# Nanobody variants against the murein endopeptidase MepS

The target is murein DD-endopeptidase MepS/murein LD-carboxypeptidase.

Target sequence: MTPEQSKIVLIARSWIGTPYVHQASTKGAGSDCLGLVRGVWRELFGQEPEQVPAYSMDWSEPQGEERMMSAACRHLIEARDGAIEAGDVLLFRMRQGAVAKHVGIVTEAENARFVHAYSGHGVVESRLSLPWAKRLVTRFKFPVEGS

Starting nanobody: EVQLVESGGGVVQPGGSLRLSCAASGFTVSSAALYWYRQAAGIERELIASISIQGTTNYVDSVKGRFTISRDNSENTMYLQMNSLRAEDTGLYYCAKNSLYPGPGGGYGRYLVNVWGQGTLVTVSS

Modelled complex:
Amino acid sequence: MTPEQSKIVLIARSWIGTPYVHQASTKGAGSDCLGLVRGVWRELFGQEPEQVPAYSMDWSEPQGEERMMSAACRHLIEARDGAIEAGDVLLFRMRQGAVAKHVGIVTEAENARFVHAYSGHGVVESRLSLPWAKRLVTRFKFPVEGS
Amino acid sequence: EVQLVESGGGVVQPGGSLRLSCAASGFTVSSAALYWYRQAAGIERELIASISIQGTTNYVDSVKGRFTISRDNSENTMYLQMNSLRAEDTGLYYCAKNSLYPGPGGGYGRYLVNVWGQGTLVTVSS
């Protein structure tokens, strides 16, 4: 883990215990999965990469419009191949045929642990178990040294 | 020219306290995210504390409750107050500042690196 990757892990872990709140990004008060990544970005870079439009609580987005993947490609560095590393952003598709809408941040590469905001649980650290690994679409890196 | 100069290290007994300073020049301490790292002999530098531009502080578990990061804009200096020091706190302490370099890919063609100070030695011994 590089010195710069450790910044991402420290910040991401500081969000653990934040309640799940749709479209929120406030450590300790409320966050969704995108809100967690936005919060880490703000603490690293001082501002968010772009404005995020409000979403309804309804997941009726058009099928196949990959808004989260497109935003990640604009601001992060995609890394489809190779082993996961601490600080990586994991993008998940929660159902076959659905838009990829879930993200988490790797905290331990060897133990395959990641932090994410999960509905019904808030911000928690989870193991990248087989059910999660089967949902993984791709991974991204924050633009830090060693990426 | 951006520079960071650490001071305040020394020899202290277990349970003692020290305050480290990181004097900044070439930027204002409120305009950057700042970090404290430490390096024990034979170990890679480890991040122990951070303060964001917005003033949000974070600590690793091993120092949480004992160490406090802060900054003083009038002195253009970041501090690390270290209380309840233990033998395992012995090491070379570095401050670091985020800087942006041109790079390929995302992040608007820029990527984040550290600018380092020279370090100040802390020895905790009985």
């Amino acid at each position: 883990m590089t010195p710069e990757q450790s910044k991402i892990v420290l910040i991401a872990r500081s969000w653990i215990g934040t309640p799940y709140v749709h479209q929120a990004s406030t450590k300790g008060a409320g966050s969704d999965c995108l809100g967690l990544v936005r919060g880490v970005w703000r603490e690293l870079f001082g501002q968010e990469p772009e404005q995020v439009p409000a979403y309804s609580m309804d997941w009726s987005e058009p099928q196949g419009e990959e808004r989260m993947m497109s935003a990640a490609c604009r601001h992060l560095i995609e890394a489809r191949d190779g082993a996961i590393e601490a600080g990586d952003v994991l993008l998940f598709r929660m159902r076959q045929g659905a838009v990829a809408k879930h993200v988490g941040i790797v905290t331990e590469a060897e133990n395959a642990r990641f932090v994410h905001a999960y509905s019904g649980h808030g911000v928690v650290e989870s193991r990248l178990s087989l059910p999660w690994a089967k949902r993984l679409v791709t991974r991204f890196k924050f633009p830090v040294e060693g990426s | 020219e951006v520079q960071l100069v650490e001071s305040g290290g020394g020899v202290v007994q277990p349970g003692g306290s020290l305050r480290l300073s990181c004097a900044a020049s070439g930027f204002t301490v409120s305009s950057a995210a700042l970090y404290w790292y430490r390096q024990a002999a034979g170990i890679e530098r480890e991040l122990i504390a951070s303060i964001s531009i917005q003033g949000t502080t974070n600590y690793v578990d091993s120092v949480k409750g004992r160490f406090t990061i802060s900054r003083d804009n009038s002195e253009n200096t970041m501090y690390l107050q270290m209380n309840s020091l233990r033998a395992e706190d012995t090491g070379l302490y570095y401050c670091a500042k985020n800087s942006l370099y041109p790079g390929p890919g995302g992040g608007y063609g820029r990527y984040l690196v550290n600018v380092w100070g020279q370090g100040t030695l802390v020895t905790v011994s009985s």

All structures and binding outcomes here are computed predictions, not experimental measurements.

## Step 1: S to D at position 50, R to K at position 110

The starting nanobody is the baseline. Its S50 (CDR2) grazes target L10, and its R110 (CDR3) grazes target P143. This variant is predicted to be a much weaker binder. No reliable pose emerges, and the two effects cannot be separated.

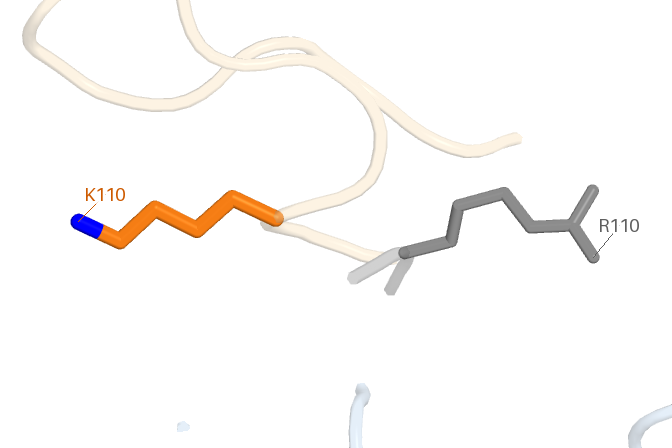
R to K at position 110, overlaid on the baseline pose, old side chain gray and new orange, with no target residue (otherwise blue) near enough to draw. Only one of the repeated predictions is pictured each time, with dashes for its possible hydrogen bonds; a bond that most other predictions lack is treated as absent in the text.

## Step 2: Y to E at position 35

Binder Y35, in CDR1, rests against the target's helical K7. The replacement is likely a major setback, and its pose is uncertain. Although glutamate could pair with lysine, a ring lying along the lysine's hydrocarbon stem may matter more.

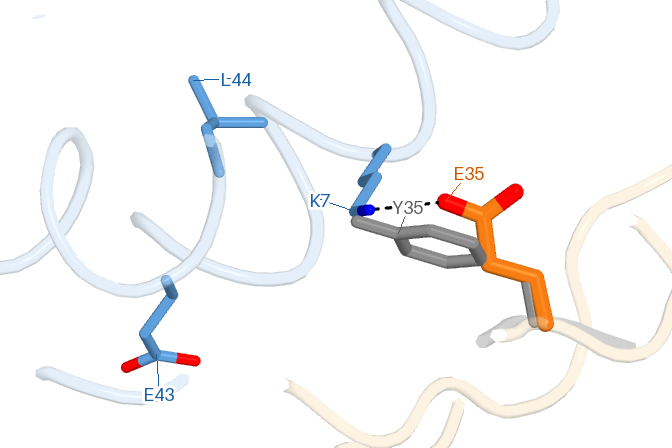
Y to E at position 35, with target K7, E43 and L44.

## Step 3: Y to I at position 35, L to V at position 100

Binder Y35 meets target K7, while L100 in CDR3 meets target F45. If these replacements go ahead, the baseline is expected to be the far better binder. The variant has no dependable pose. Both side chains shrink, so either might leave a gap.

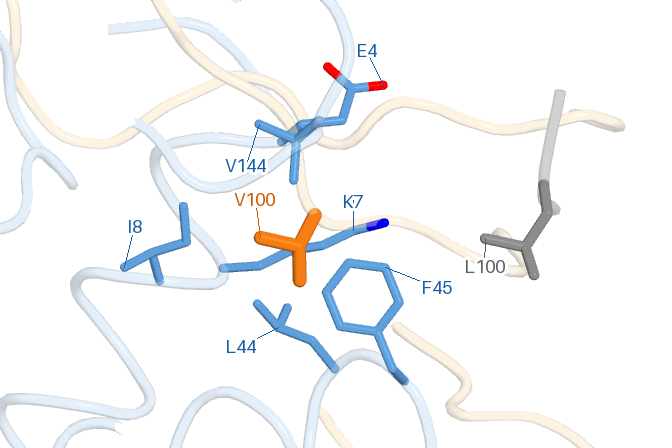
L to V at position 100, overlaid near target L44, F45 and V144.

## Step 4: R to I at position 110

Binder R110 only brushes target P143. Should this replacement be made, predicted recognition deteriorates sharply. No clear pose results, and so slight a contact does not explain the loss.

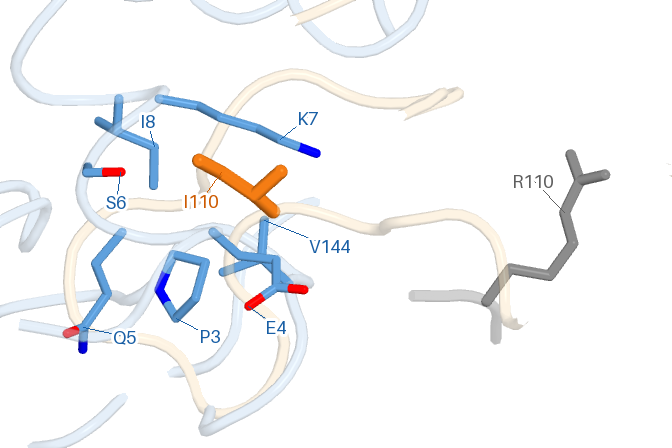
R to I at position 110, overlaid with target P3 through I8 and V144.

## Step 5: I to F at position 53

Binder I53, in CDR2, just reaches target G46. This variant is a stronger predicted binder and becomes the baseline. Its F53 lies against target loop residues F45 and G46, suggesting that the larger ring covers surface isoleucine misses.

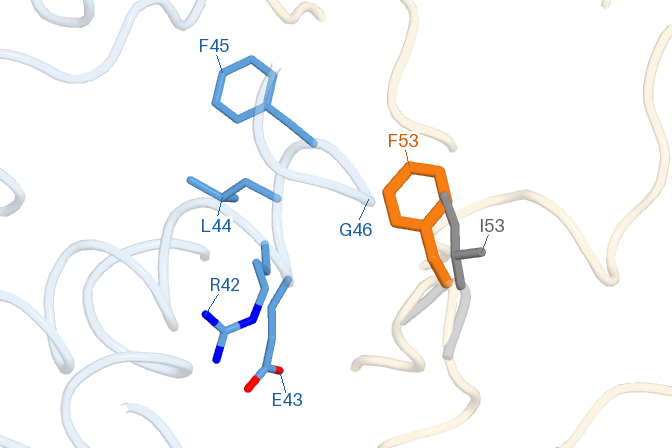
I to F at position 53, with target R42 through G46.

## Step 6: Y to H at position 35

Binder Y35 leans on target K7. Histidine is likely a severe setback, with no trustworthy pose. A ring alone seems insufficient, perhaps because this one is smaller and more polar.

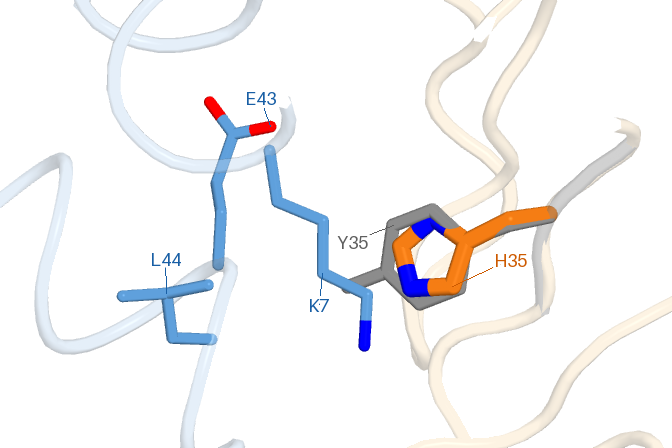
Y to H at position 35, overlaid near target K7, E43 and L44.

## Step 7: A to K at position 33, N to M at position 58

Binder A33 (CDR1) skims target E43. Binder N58 (CDR2) touches target L10 and hydrogen-bonds to S14, K27 and E43. If both replacements go ahead, the baseline is predicted to bind far better. The variant's placement is unresolved. Methionine cannot reproduce the amide's hydrogen bonds, though the added lysine could also be responsible.

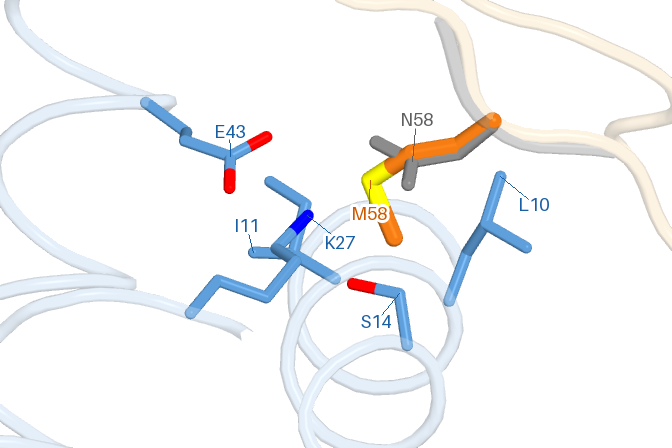
N to M at position 58, overlaid near target L10, S14, K27 and E43.

## Step 8: Y to Q at position 35, G to Q at position 107

Binder Y35 contacts target K7, and G107 in CDR3 shares a backbone hydrogen bond with target H75. Should both change, modelled recognition deteriorates greatly, leaving no reliable pose. Losing either the ring or glycine's backbone freedom might account for this.

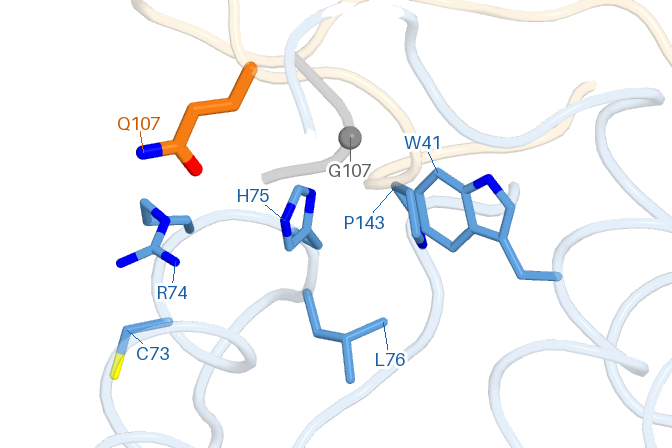
G to Q at position 107, overlaid near target C73, R74 and H75.

## Step 9: Y to Q at position 35, S to R at position 52

Binder Y35 sits against target K7, and S52 in CDR2 against target E43. This variant is a far weaker predicted binder, without a settled pose. Arginine might crowd serine's small site despite the favorable charge, but the missing tyrosine could suffice.

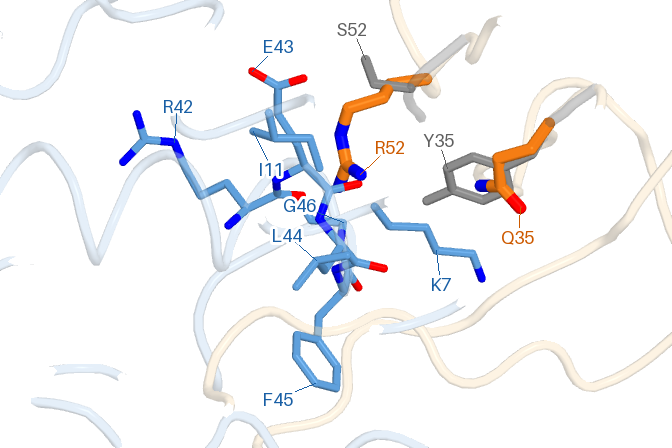
S to R at position 52 and Y to Q at position 35, overlaid near target K7 and E43.

## Step 10: L to M at position 34, V to K at position 113

Binder L34 (CDR1) has no persistent target contact, while V113 (CDR3) touches target E145. The pair is likely an improvement and joins the baseline. Binder M34 still lacks a lasting contact, whereas K113 keeps the packing and adds a salt bridge to target E145. Charge pairing is a plausible reason, although neither replacement is tested alone.

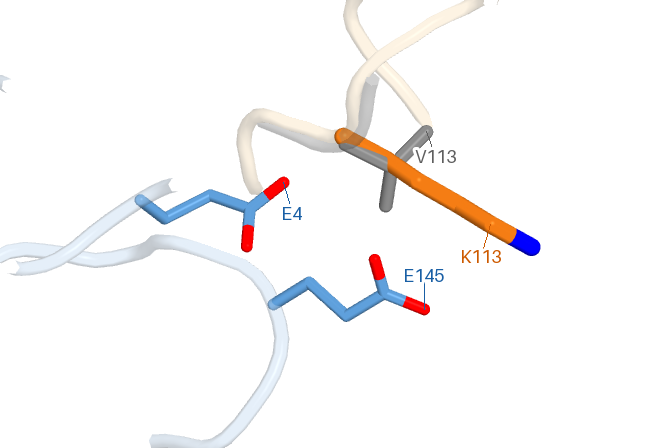
V to K at position 113, with target E4 and E145.

## Step 11: Y to R at position 35, S to L at position 50

Binder Y35 covers target K7, and binder S50 lightly touches target L10. If these replacements go ahead, the baseline is expected to remain much the better binder. No convincing pose appears. Arginine may repel the target's lysine, or leucine may be too bulky.

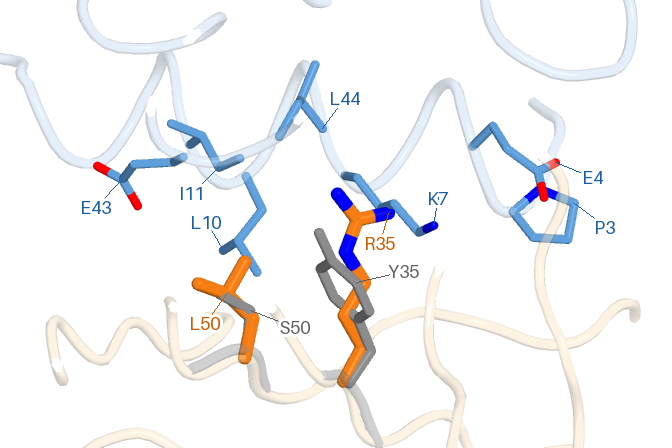
Y to R at position 35 and S to L at position 50, overlaid near target K7 and L10.

## Step 12: N to M at position 98, N to W at position 114

Both CDR3 asparagines hydrogen-bond to target K7. Binder N98 also bonds to the backbone of target L44, and the backbone of binder N114 to target E4. Should both be replaced, predicted recognition falls steeply. The pose is uncertain, but these largely nonpolar side chains probably deprive target K7 of polar partners.

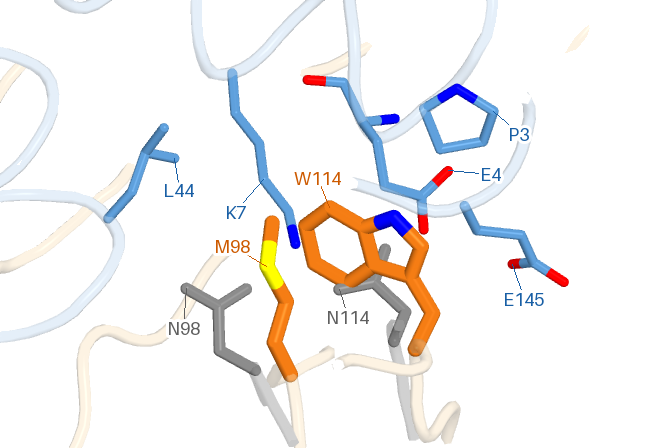
N to W at position 114 and N to M at position 98, overlaid near target E4, K7 and L44.

## Step 13: F to I at position 53, N to Q at position 58

Binder F53 covers target F45 and G46, while binder N58 bonds to target S14, K27 and E43. This variant is a weaker predicted binder than the baseline. Its I53 reaches only target G46, and its Q58 touches target L10 and S14 without the hydrogen bonds. Undoing step 5 probably hurts, and glutamine may be too long for the polar site.

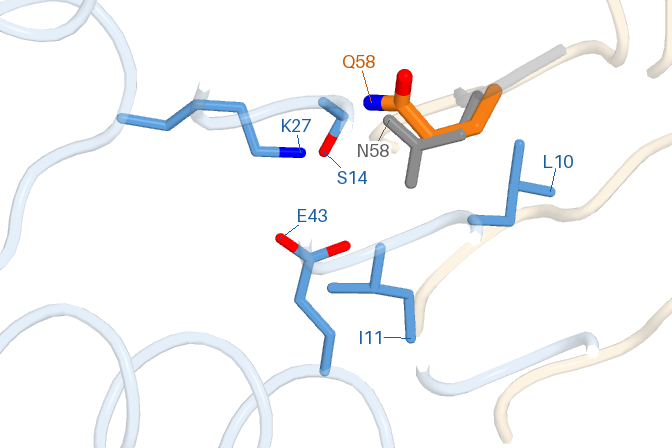
N to Q at position 58, with target L10, S14, K27 and E43.

## Step 14: Y to N at position 35, L to I at position 112

Binder Y35 contacts target K7. In CDR3, L112 nestles against target L44, F45 and V144 and pairs its backbone with those of P143 and E145. The combination is likely a large setback. Binder I112 keeps these contacts, and N35 both touches and hydrogen-bonds to target K7. However, binder N98 and N114 lose their bonds to target L44 and K7, respectively, suggesting that the surrounding network is disturbed.

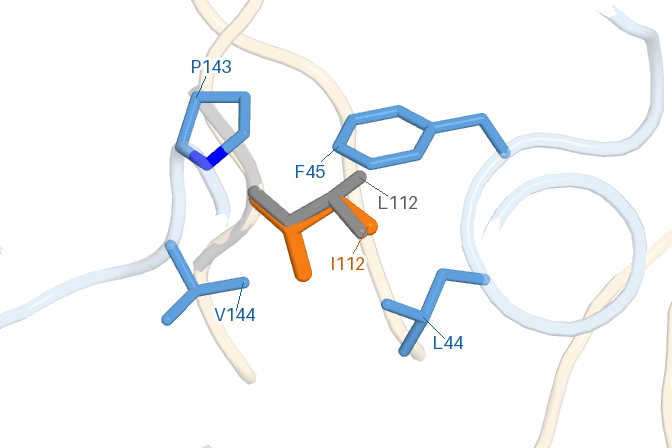
L to I at position 112, with target L44, F45, P143 and V144.

## Step 15: N to T at position 58, L to E at position 112

Binder N58 bonds to target S14, K27 and E43, and binder L112 faces target L44, F45 and V144. If both replacements go ahead, the baseline is predicted to bind much better. No firm pose is found. Threonine may fall short of its partners, and glutamate would bring charge to a hydrophobic patch.

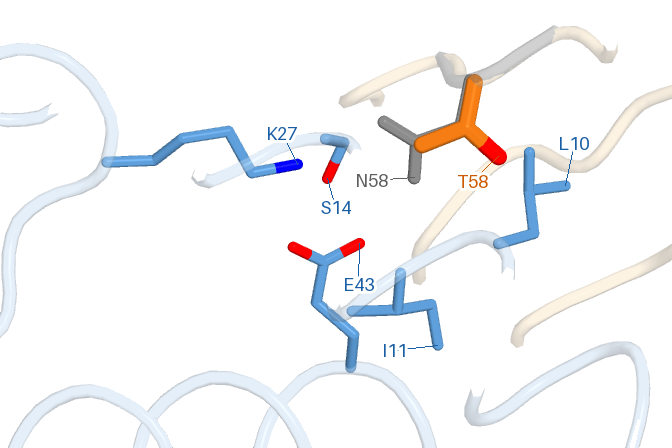
N to T at position 58, overlaid near target S14, K27 and E43.

## Step 16: Y to H at position 108, L to W at position 112

Binder Y108 (CDR3) rests on target P49 and H75, and binder L112 on target L44, F45 and V144. Should both change, predicted recognition improves, so this variant becomes the baseline.

Binder H108 touches target R74 and hydrogen-bonds to the backbones of C73 and R74. Binder W112 keeps the backbone pairing, but its packing narrows to target F45. Binder L100, G107 and Y111 lose their respective contacts with target F45, H75 and P143. The new bonds and aromatic packing may outweigh these losses, but neither replacement can take sole credit.

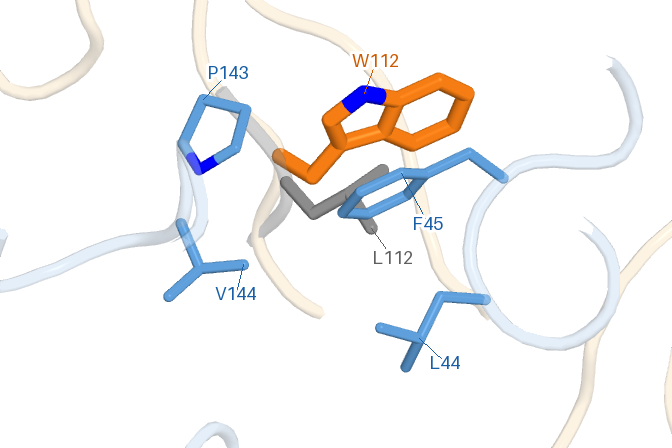
L to W at position 112, with target L44, F45, P143 and V144.

## Step 17: T to D at position 56, N to H at position 58

In CDR2, T56 touches target E43, which also accepts a hydrogen bond from binder N58. This variant is a much weaker predicted binder, with no credible pose. Aspartate may repel target E43, and histidine may fit the hydrogen-bond network poorly.

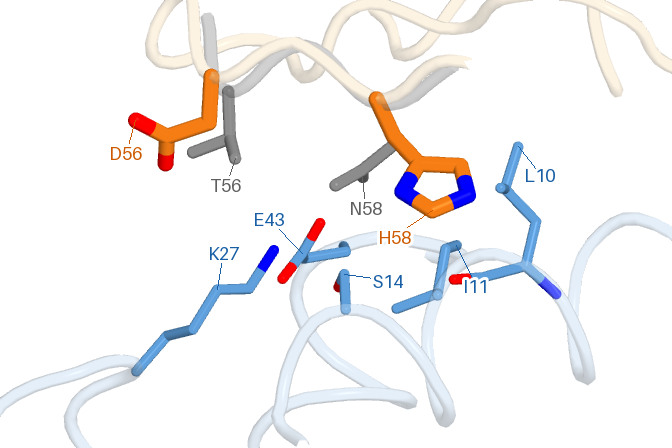
N to H at position 58 and T to D at position 56, overlaid near target S14, K27 and E43.

## What the predictions favor

The best design comes from step 16. It carries M34, F53, H108, W112 and K113 and is predicted to bind far better than the start.

Final nanobody: EVQLVESGGGVVQPGGSLRLSCAASGFTVSSAAMYWYRQAAGIERELIASISFQGTTNYVDSVKGRFTISRDNSENTMYLQMNSLRAEDTGLYYCAKNSLYPGPGGGHGRYWKNVWGQGTLVTVSS

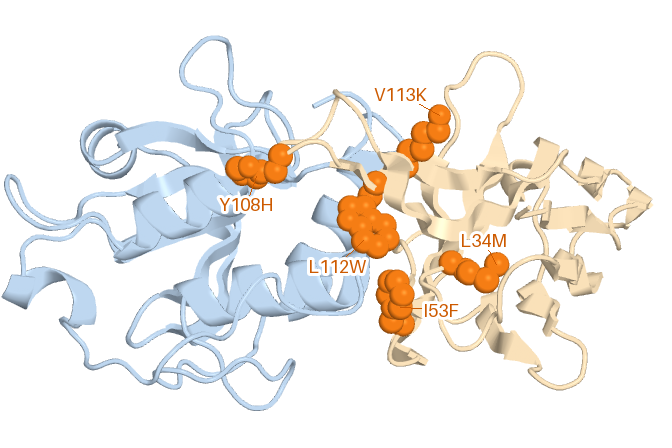
The final complex, target pale blue and binder pale orange, with side chains that differ from the start as orange spheres.

Around target K7, the predictions favor tyrosine at binder position 35 and asparagines at 98 and 114, with framework Y37, L47 and W116 lining the same helix. In CDR2, they favor an aromatic ring at 53 over target L44 to G46, asparagine at 58 for target S14, K27 and E43, and retaining small, neutral S52 and T56.

In CDR3, they favor hydrogen-bonding histidine at 108 together with bulky, hydrophobic tryptophan at 112. Lysine at 113, introduced with binder M34, sits against target E145, although the salt bridge is absent from the final model.

The predictions argue against replacing binder Y35 or N58, since every variant doing so fares worse, though N58 never changes alone. They also disfavor isoleucine at 110 and, on the evidence of paired replacements only, acidic side chains at 50, 56 or 112.